Client: The target is a Roadblock/LAMTOR2 domain-containing protein from Cyprinidae: MNEAEKAIKRIQAQKGVEGVIVVNAEGIPIESNLDHQHTLHYTYNFQQLLARTQRMMKDLDPQNEATLLDVQTEKNNILISTAKDYFMIAIKNSREGL

The starting antibody Fv is: VH: QVQLQESGPGLVKPSETLSLTCTVSGFSELFVLWHWVRQAPGKGLEWLGVIDNNGKTTYNTPFTSRLTISVDTSKNQFSLKLSSVTAADTAVYYCARAKFYVLEHWGQGTLVTVSS VL: EIVLTQSPDFQSVTPKEKVTITCRASQSVQLYLHWYQQKPDQSPKLLIKHASTLESGIPSRFSGSGSGTDFTLTINSLEAEDAATYYCQQGGSTHVTFGQGTKLEIK

Predicted structure:
């Protein structure tokens, strides 16, 4: 079991987590428990959002960077967190996450 | 290591159903996809469809009315049924294991001939 | 459907030379383009995934490049064992498609 699979199992054990995607530094999903279409769709869109957010932080506070985005919707929370060599997208039930 | 092996009848009569099983050893990884691909003699590779461990399928458009892919995780098997076959369905049939539509492991292939 | 068009269909090549095979997609597949080698009477074997990532155990003379719609497989010093048919494959949509294949033969 690779490091990304271990991370997914740990995060899936958390209350309310419905989906997890692990994305490498090149923007390629390397592990996911979502179907193929949703994995590619979420990866593409949230990678763009994260990149734009980091660009904004560079402009606003060059000594800082975003480490977590929490997109709260009517149905769920979409958490985008960064690590050294990857980022993760977690989809949580709104009733469990808030 | 992951190993895949196709099995089933090598000869099928026209209008009948082609039925194949892929047996997988080393069936322990999470979040993998199970594909069927075929290759008519002297021709290129043709993707038929895919199934995940929960039984969710996606079929190539020309096959949606004739193709059924199923999985039995308790037996480490997934299966192909192609109904109403014709000579055009004669091909080597491959099963493959994938992550994110990257077909990393392939079976050795089995020739199915559709003939009277 | 995303159509992949390979070029050339066939190439007869001299050992030790550099070989370039192209794959063009009818619409962007981002980096979700993979390359396979198929020797006669064998199953396809994965060479390159995600446009440029060399699969474990594949010789370093193989490399891949490109993104979006235009992709290239390169063999930097052709060996006799590289005589095979090469296929590109996209995984950037709900359906998989393969290129028509490029057959390499040794002169």
């Amino acid at each position: 079991m690779n490091e990304a699979e271990k991370a997914i199992k740990r995060i899936q054990a958390q209350k309310g987590v419905e989906g997890v995607i692990v994305v490498n530094a090149e923007g390629i999903p390397i592990e996911s428990n979502l179907d193929h279409q949703h994995t590619l769709h979420y990866t593409y869109n949230f990678q763009q959002l994260l990149a734009r957010t980091q660009r904004m932080m560079k402009d606003l506070d060059p000594q800082n960077e975003a480490t977590l985005l929490d997109v709260q919707t009517e149905k769920n929370n979409i958490l985008i967190s960064t690590a050294k060599d990857y980022f993760m997208i977690a989809i949580k039930n709104s009733r469990e996450g808030l | 290591q992951v190993q895949l092996q196709e099995s089933g009848p090598g000869l099928v009569k026209p209008s009948e159903t082609l039925s194949l099983t892929c047996t997988v050893s080393g069936f322990s990884e999470l979040f993998v996809l199970w594909h069927w691909v075929r290759q008519a003699p002297g021709k290129g590779l043709e993707w038929l469809g895919v199934i995940d461990n929960n039984g969710k399928t996606t079929y190539n458009t020309p096959f949606t009315s004739r193709l059924t892919i199923s999985v039995d995780t308790s037996k480490n098997q997934f299966s192909l049924k192609l109904s109403s076959v014709t000579a055009a369905d004669t091909a080597v049939y491959y099963c493959a294991r994938a992550k994110f539509y990257v077909l990393e492991h392939w079976g050795q292939g089995t020739l199915v001939t559709v003939s009277s | 459907e995303i159509v992949l068009t390979q070029s050339p269909d066939f190439q007869s090549v001299t050992p030790k030379e550099k070989v370039t095979i192209t794959c063009r997609a009818s619409q962007s597949v981002q980096l979700y383009l993979h390359w396979y080698q198929q020797k006669p009477d064998q199953s396809p074997k994965l060479l390159i995934k995600h446009a440029s990532t060399l699969e474990s155990g594949i010789p370093s003379r193989f490399s891949g490049s490109g993104s979006g719609t235009d992709f290239t497989l390169t063999i930097n010093s052709l060996e006799a064992e590289d005589a095979a048919t090469y296929y590109c494959q996209q995984g950037g949509s709900t359906h998989v498609t393969f290129g028509q294949g490029t057959k390499l033969e040794i002169k």

Consultant: Every structure and every effect on binding here is predicted by computation, not measured.

Client: Numbering sequentially along the heavy (H:) and light (L:) chains, what does H:p.Tyr101Trp do?

Consultant: Computed binding goes down sharply. H:Tyr101 in CDR-H3 rests against target His36, whereas the tryptophan candidate cannot be placed reliably. The double ring may be too bulky here.

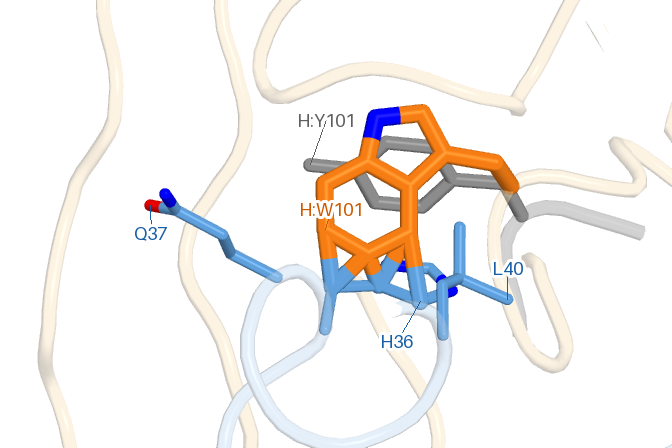
H:p.Tyr101Trp near target His36, Gln37 and Leu40, with the old side chain gray, the new one orange and target residues blue. Dashes in these pictures mark polar contacts in a single prediction; only those that persist from model to model count as bonds in the text.

Client: What about H:p.Lys56His?

Consultant: It is expected to be a weaker binder than the start. H:Lys56 in CDR-H2 forms a salt bridge with target Asp35; with histidine, the binding arrangement is uncertain. A shorter, mostly neutral side chain probably cannot replace that charge pairing.

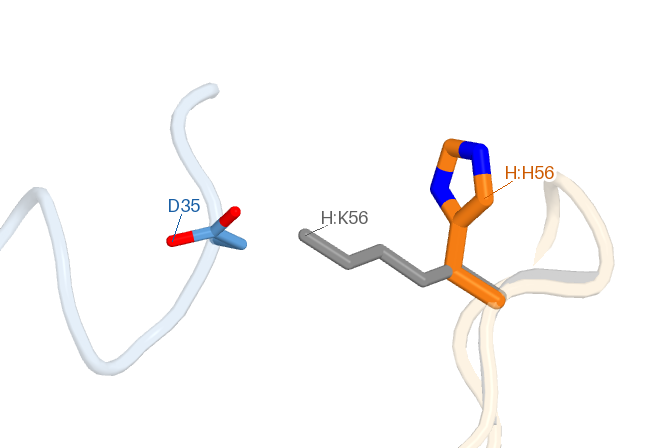
H:p.Lys56His, overlaid on the earlier design's pose, beside target Asp35.

Client: And H:p.Asn53Phe?

Consultant: The calculation favors it, making it the running best. H:Asn53 in CDR-H2 has no consistent partner, while phenylalanine lies against target Asn33, plausibly burying more surface. H:Leu30 also gains a backbone hydrogen bond to target Glu5, although H:Lys56 loses its packing against target Asp35.

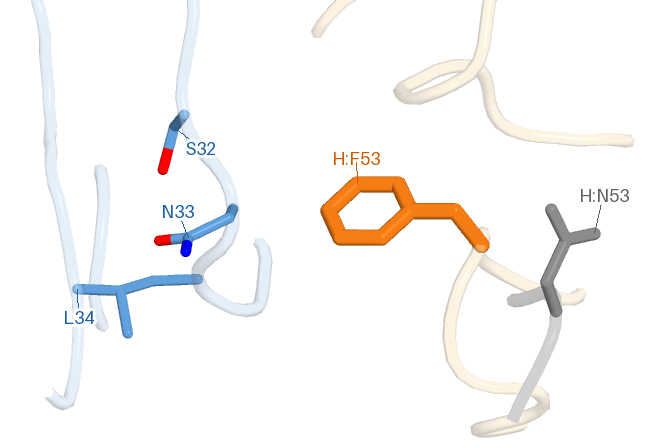
H:p.Asn53Phe near target Ser32, Asn33 and Leu34.

Client: How does L:p.Tyr32Phe fare on that background?

Consultant: It is predicted to destabilize the complex greatly. L:Tyr32 in CDR-L1 sits against target Pro29 and Leu40, and phenylalanine leaves no dependable pose. Only the hydroxyl is removed, so it seems important, though the contacts don't show why.

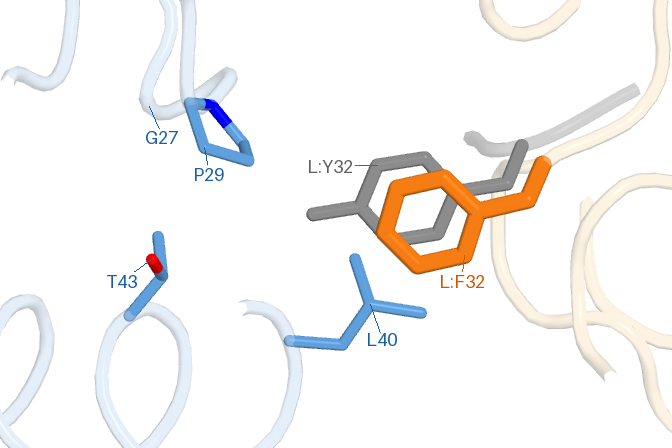
L:p.Tyr32Phe near target Pro29, Leu40 and Thr43.

Client: And L:p.Tyr32His?

Consultant: Computed binding goes down. Histidine keeps the contact with target Leu40 but loses target Pro29, suggesting that the smaller ring cannot span both. Tyrosine stays.

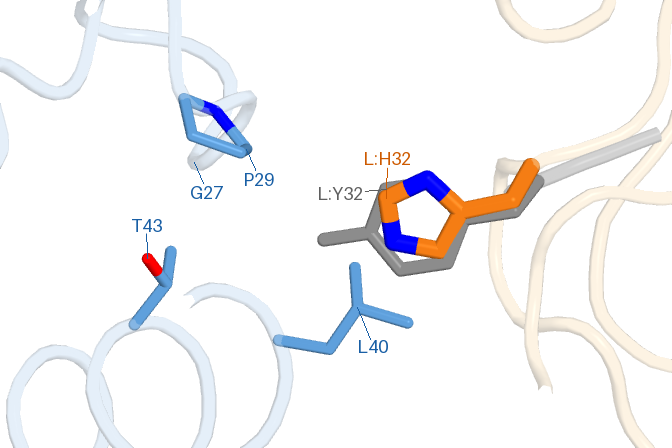
L:p.Tyr32His near target Pro29, Leu40 and Thr43.

Client: What happens with H:p.Phe53His?

Consultant: Computed binding is about the same. Histidine also lies against target Asn33 and adds a hydrogen bond to its backbone, perhaps offset by the cost of shedding water. The running best keeps phenylalanine.

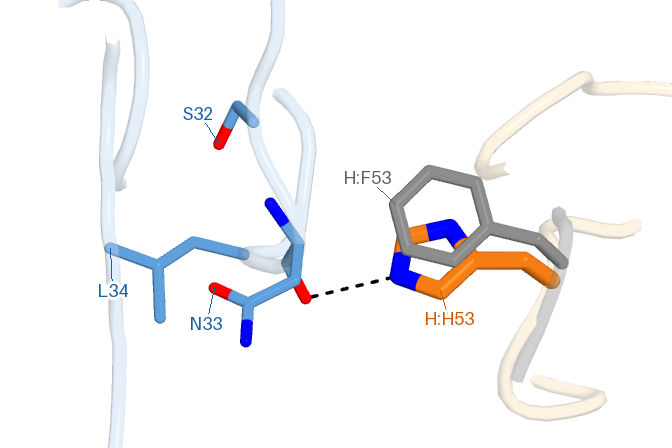
H:p.Phe53His near target Ser32, Asn33 and Leu34.

Client: What about L:p.Leu31Phe + L:p.Ser93Asn?

Consultant: The calculation strongly disfavors the pair. L:Leu31 in CDR-L1 grazes target Glu26 and Ile28, while phenylalanine holds no lasting contact. In CDR-L3, L:Asn93 preserves serine's backbone hydrogen bond to target His36. These small changes don't explain the drop, and neither edit can be blamed alone.

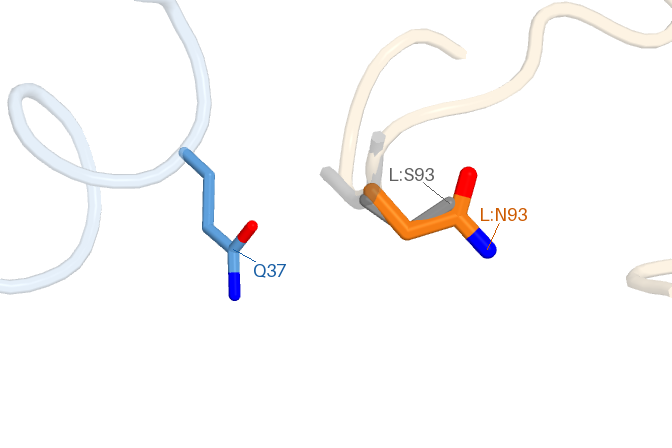
L:p.Ser93Asn beside target Gln37.

Client: And L:p.Thr53Lys?

Consultant: Predicted binding is essentially unchanged, so threonine stays. This CDR-L2 position goes from brushing target Glu26 to forming a salt bridge with it. Competition from water may leave that pairing worth little.

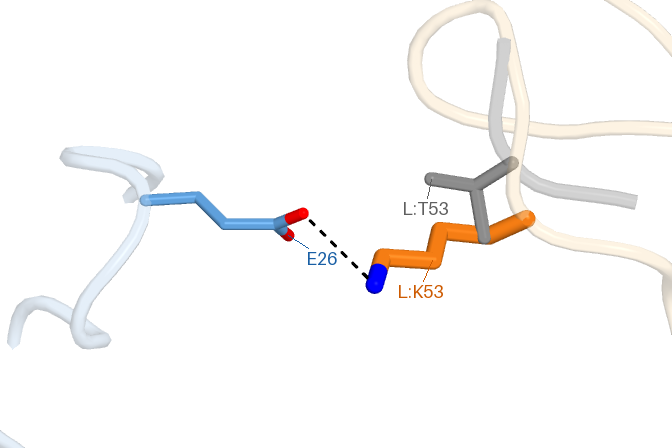
L:p.Thr53Lys beside target Glu26.

Client: How does H:p.Phe100Trp fare?

Consultant: This candidate is expected to be a much weaker binder. H:Phe100 in CDR-H3 nestles against target Pro29, Ile30, Glu31, Ser32 and Thr39. Tryptophan yields no trustworthy placement, probably because it overfills that space.

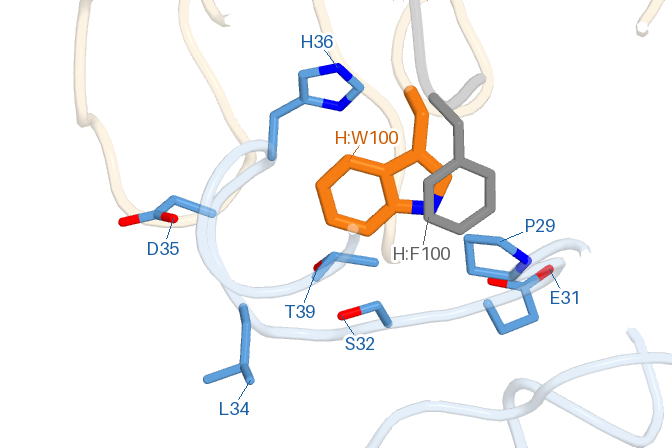
H:p.Phe100Trp near target Pro29, Glu31, Ser32 and Thr39.

Client: What about H:p.Phe100Leu + L:p.Gly91Ser?

Consultant: Computed binding goes up, and both edits enter the running best. H:Leu100 keeps target Pro29, Ile30 and Glu31 but gives up Ser32 and Thr39. In CDR-L3, L:Ser91 retains glycine's backbone hydrogen bond to target His36. Leucine may fit more easily, or serine may stiffen its loop; this candidate cannot separate the two.

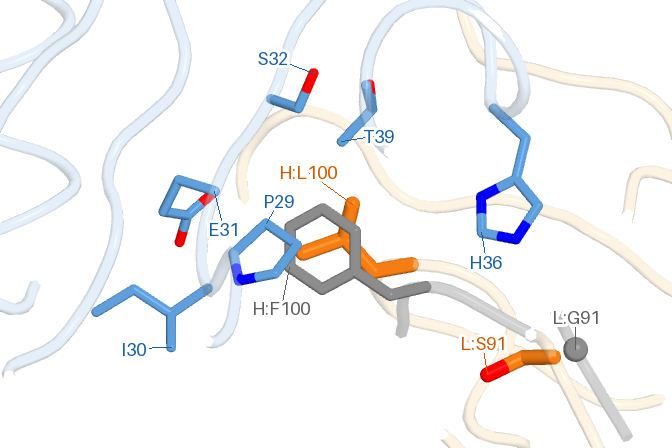
H:p.Phe100Leu + L:p.Gly91Ser near target Pro29, Ile30, Glu31 and His36.

Client: And H:p.Leu33Asp?

Consultant: It is predicted to stabilize the complex and is carried forward. Neither residue at this CDR-H1 position touches the target consistently, but H:Lys99 now packs against its salt-bridge partner, target Glu31. The effect looks indirect, with aspartate possibly helping to position that lysine.

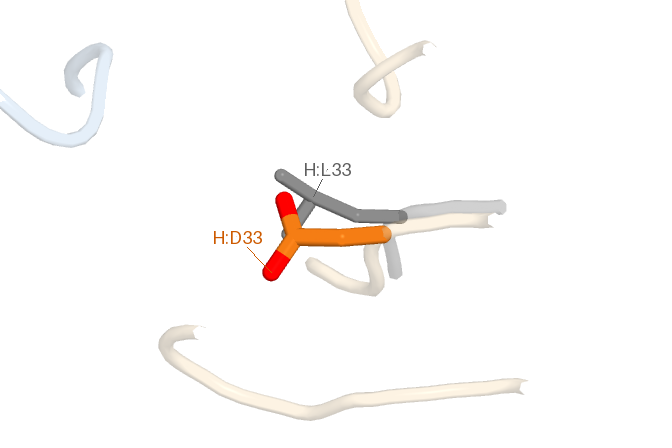
H:p.Leu33Asp, with no target residue close enough to draw.

Client: What does H:p.Leu100Phe do now?

Consultant: The calculation disfavors it, so leucine stays. Phenylalanine regains target Ser32 and Thr39, with gains elsewhere at target Leu34 and His36. However, H:Leu30 loses its hold on target Glu5 and Lys9, and H:Phe31 loses target Ile8. The larger ring may shift CDR-H1 away from that helix.

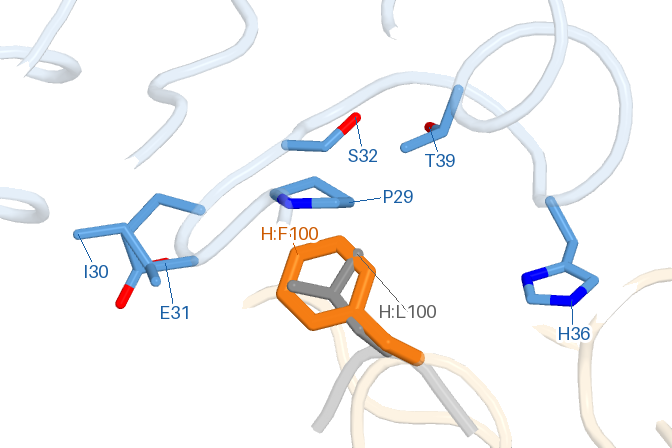
H:p.Leu100Phe near target Pro29, Ile30, Glu31, Ser32 and Thr39.

Client: How about H:p.Phe53His + L:p.Leu31Lys?

Consultant: Computed binding holds level, and neither edit is kept. H:His53 stays against target Asn33, and both it and H:Asn54 gain hydrogen bonds to that residue's backbone. L:Lys31 loses leucine's contact with target Ile28. The effects may cancel, or each may be small.

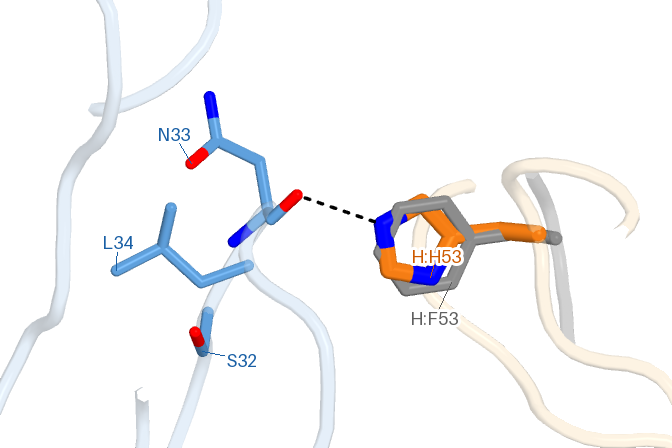
H:p.Phe53His near target Ser32, Asn33 and Leu34.

Client: And H:p.Tyr101Asn + L:p.Leu31Trp?

Consultant: A far weaker binder is expected. H:Asn101 still touches target His36 and adds a hydrogen bond to it, but L:Trp31 loses target Ile28, and H:Leu100 loses target Glu31. Either removing the tyrosine ring or enlarging the leucine could be responsible.

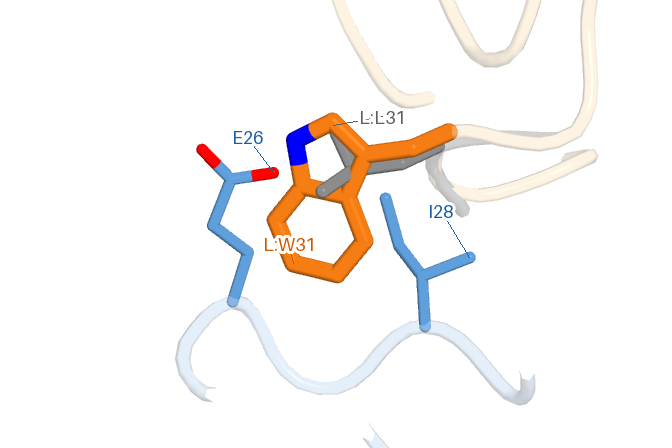
L:p.Leu31Trp near target Glu26 and Ile28.

Client: What happens with L:p.Gly92Met?

Consultant: The calculation has no clear preference, so glycine stays. Either residue in CDR-L3 only skims target Leu40, so methionine apparently buries little. Elsewhere, H:Phe27 reaches target Met1 and L:Thr94 reaches target His36, while H:Lys56 loses its salt bridge to target Asp35.

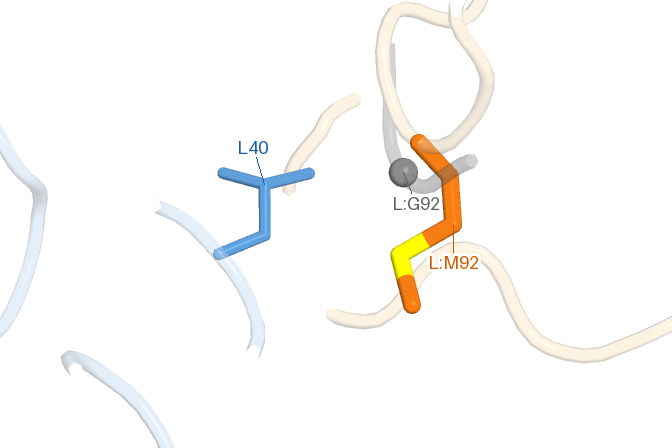
L:p.Gly92Met beside target Leu40.

Client: And H:p.Leu30Phe + H:p.Tyr101Phe?

Consultant: Predicted binding hardly moves, and the running best stands. H:Phe30 in CDR-H1 keeps leucine's contacts with target Glu5 and Lys9, and H:Phe101 still meets target His36. Hydrogen bonds to target Asn2 and Glu5 and packing against target Asp35 appear elsewhere, while H:Leu100 loses target Glu31. Together, the replacements seem to fill the same roles.

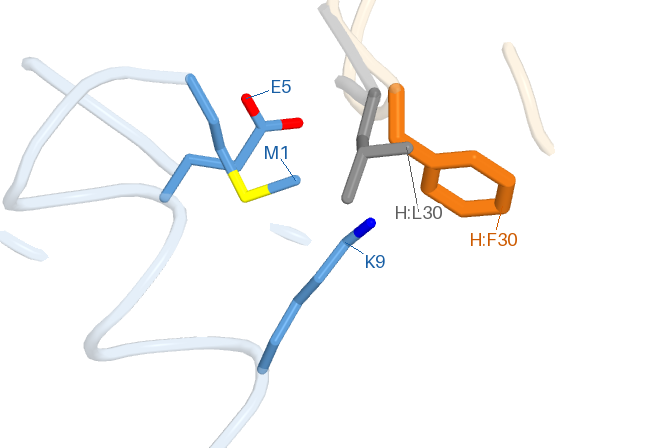
H:p.Leu30Phe near target Met1, Glu5 and Lys9.

Client: Which design is best overall?

Consultant: The one carrying H:p.Leu33Asp + H:p.Asn53Phe + H:p.Phe100Leu + L:p.Gly91Ser. It is expected to be a much stronger binder than the start, and its interface is confidently predicted: VH: QVQLQESGPGLVKPSETLSLTCTVSGFSELFVDWHWVRQAPGKGLEWLGVIDFNGKTTYNTPFTSRLTISVDTSKNQFSLKLSSVTAADTAVYYCARAKLYVLEHWGQGTLVTVSS VL: EIVLTQSPDFQSVTPKEKVTITCRASQSVQLYLHWYQQKPDQSPKLLIKHASTLESGIPSRFSGSGSGTDFTLTINSLEAEDAATYYCQQSGSTHVTFGQGTKLEIK

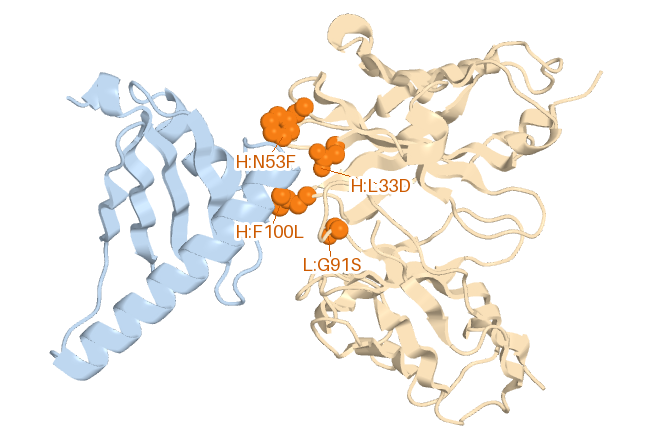
The whole final complex, with the target pale blue, the binder pale orange and side chains that differ from the start as orange spheres.

Client: What does this target want from a binder?

Consultant: The predictions favor a moderately sized hydrophobic residue at H:100, against target Pro29 to Glu31, with leucine ahead of phenylalanine. They favor rings nearby: phenylalanine or histidine at H:53 against target Asn33, tyrosine at L:32 across target Pro29 and Leu40, and tyrosine, or perhaps phenylalanine, at H:101 against target His36.

Lysines meet the target's acidic residues, H:Lys56 pairing with Asp35 and H:Lys99 with Glu5 and Glu31, possibly supported by H:Asp33. Hydrophobic H:Leu30 and H:Phe31 cover the target helix around Ile8 and Lys9, L:Leu31 meets target Ile28, and L:Ser91 makes a backbone hydrogen bond to target His36.

The predictions argue against tryptophan at H:100 or H:101, histidine at H:56, and phenylalanine or histidine at L:32. Large aromatics at L:31 are suspect, though seen only in paired edits. Overall, they favor side chains that fit the available space, since an extra hydrogen bond or salt bridge does not necessarily raise computed binding.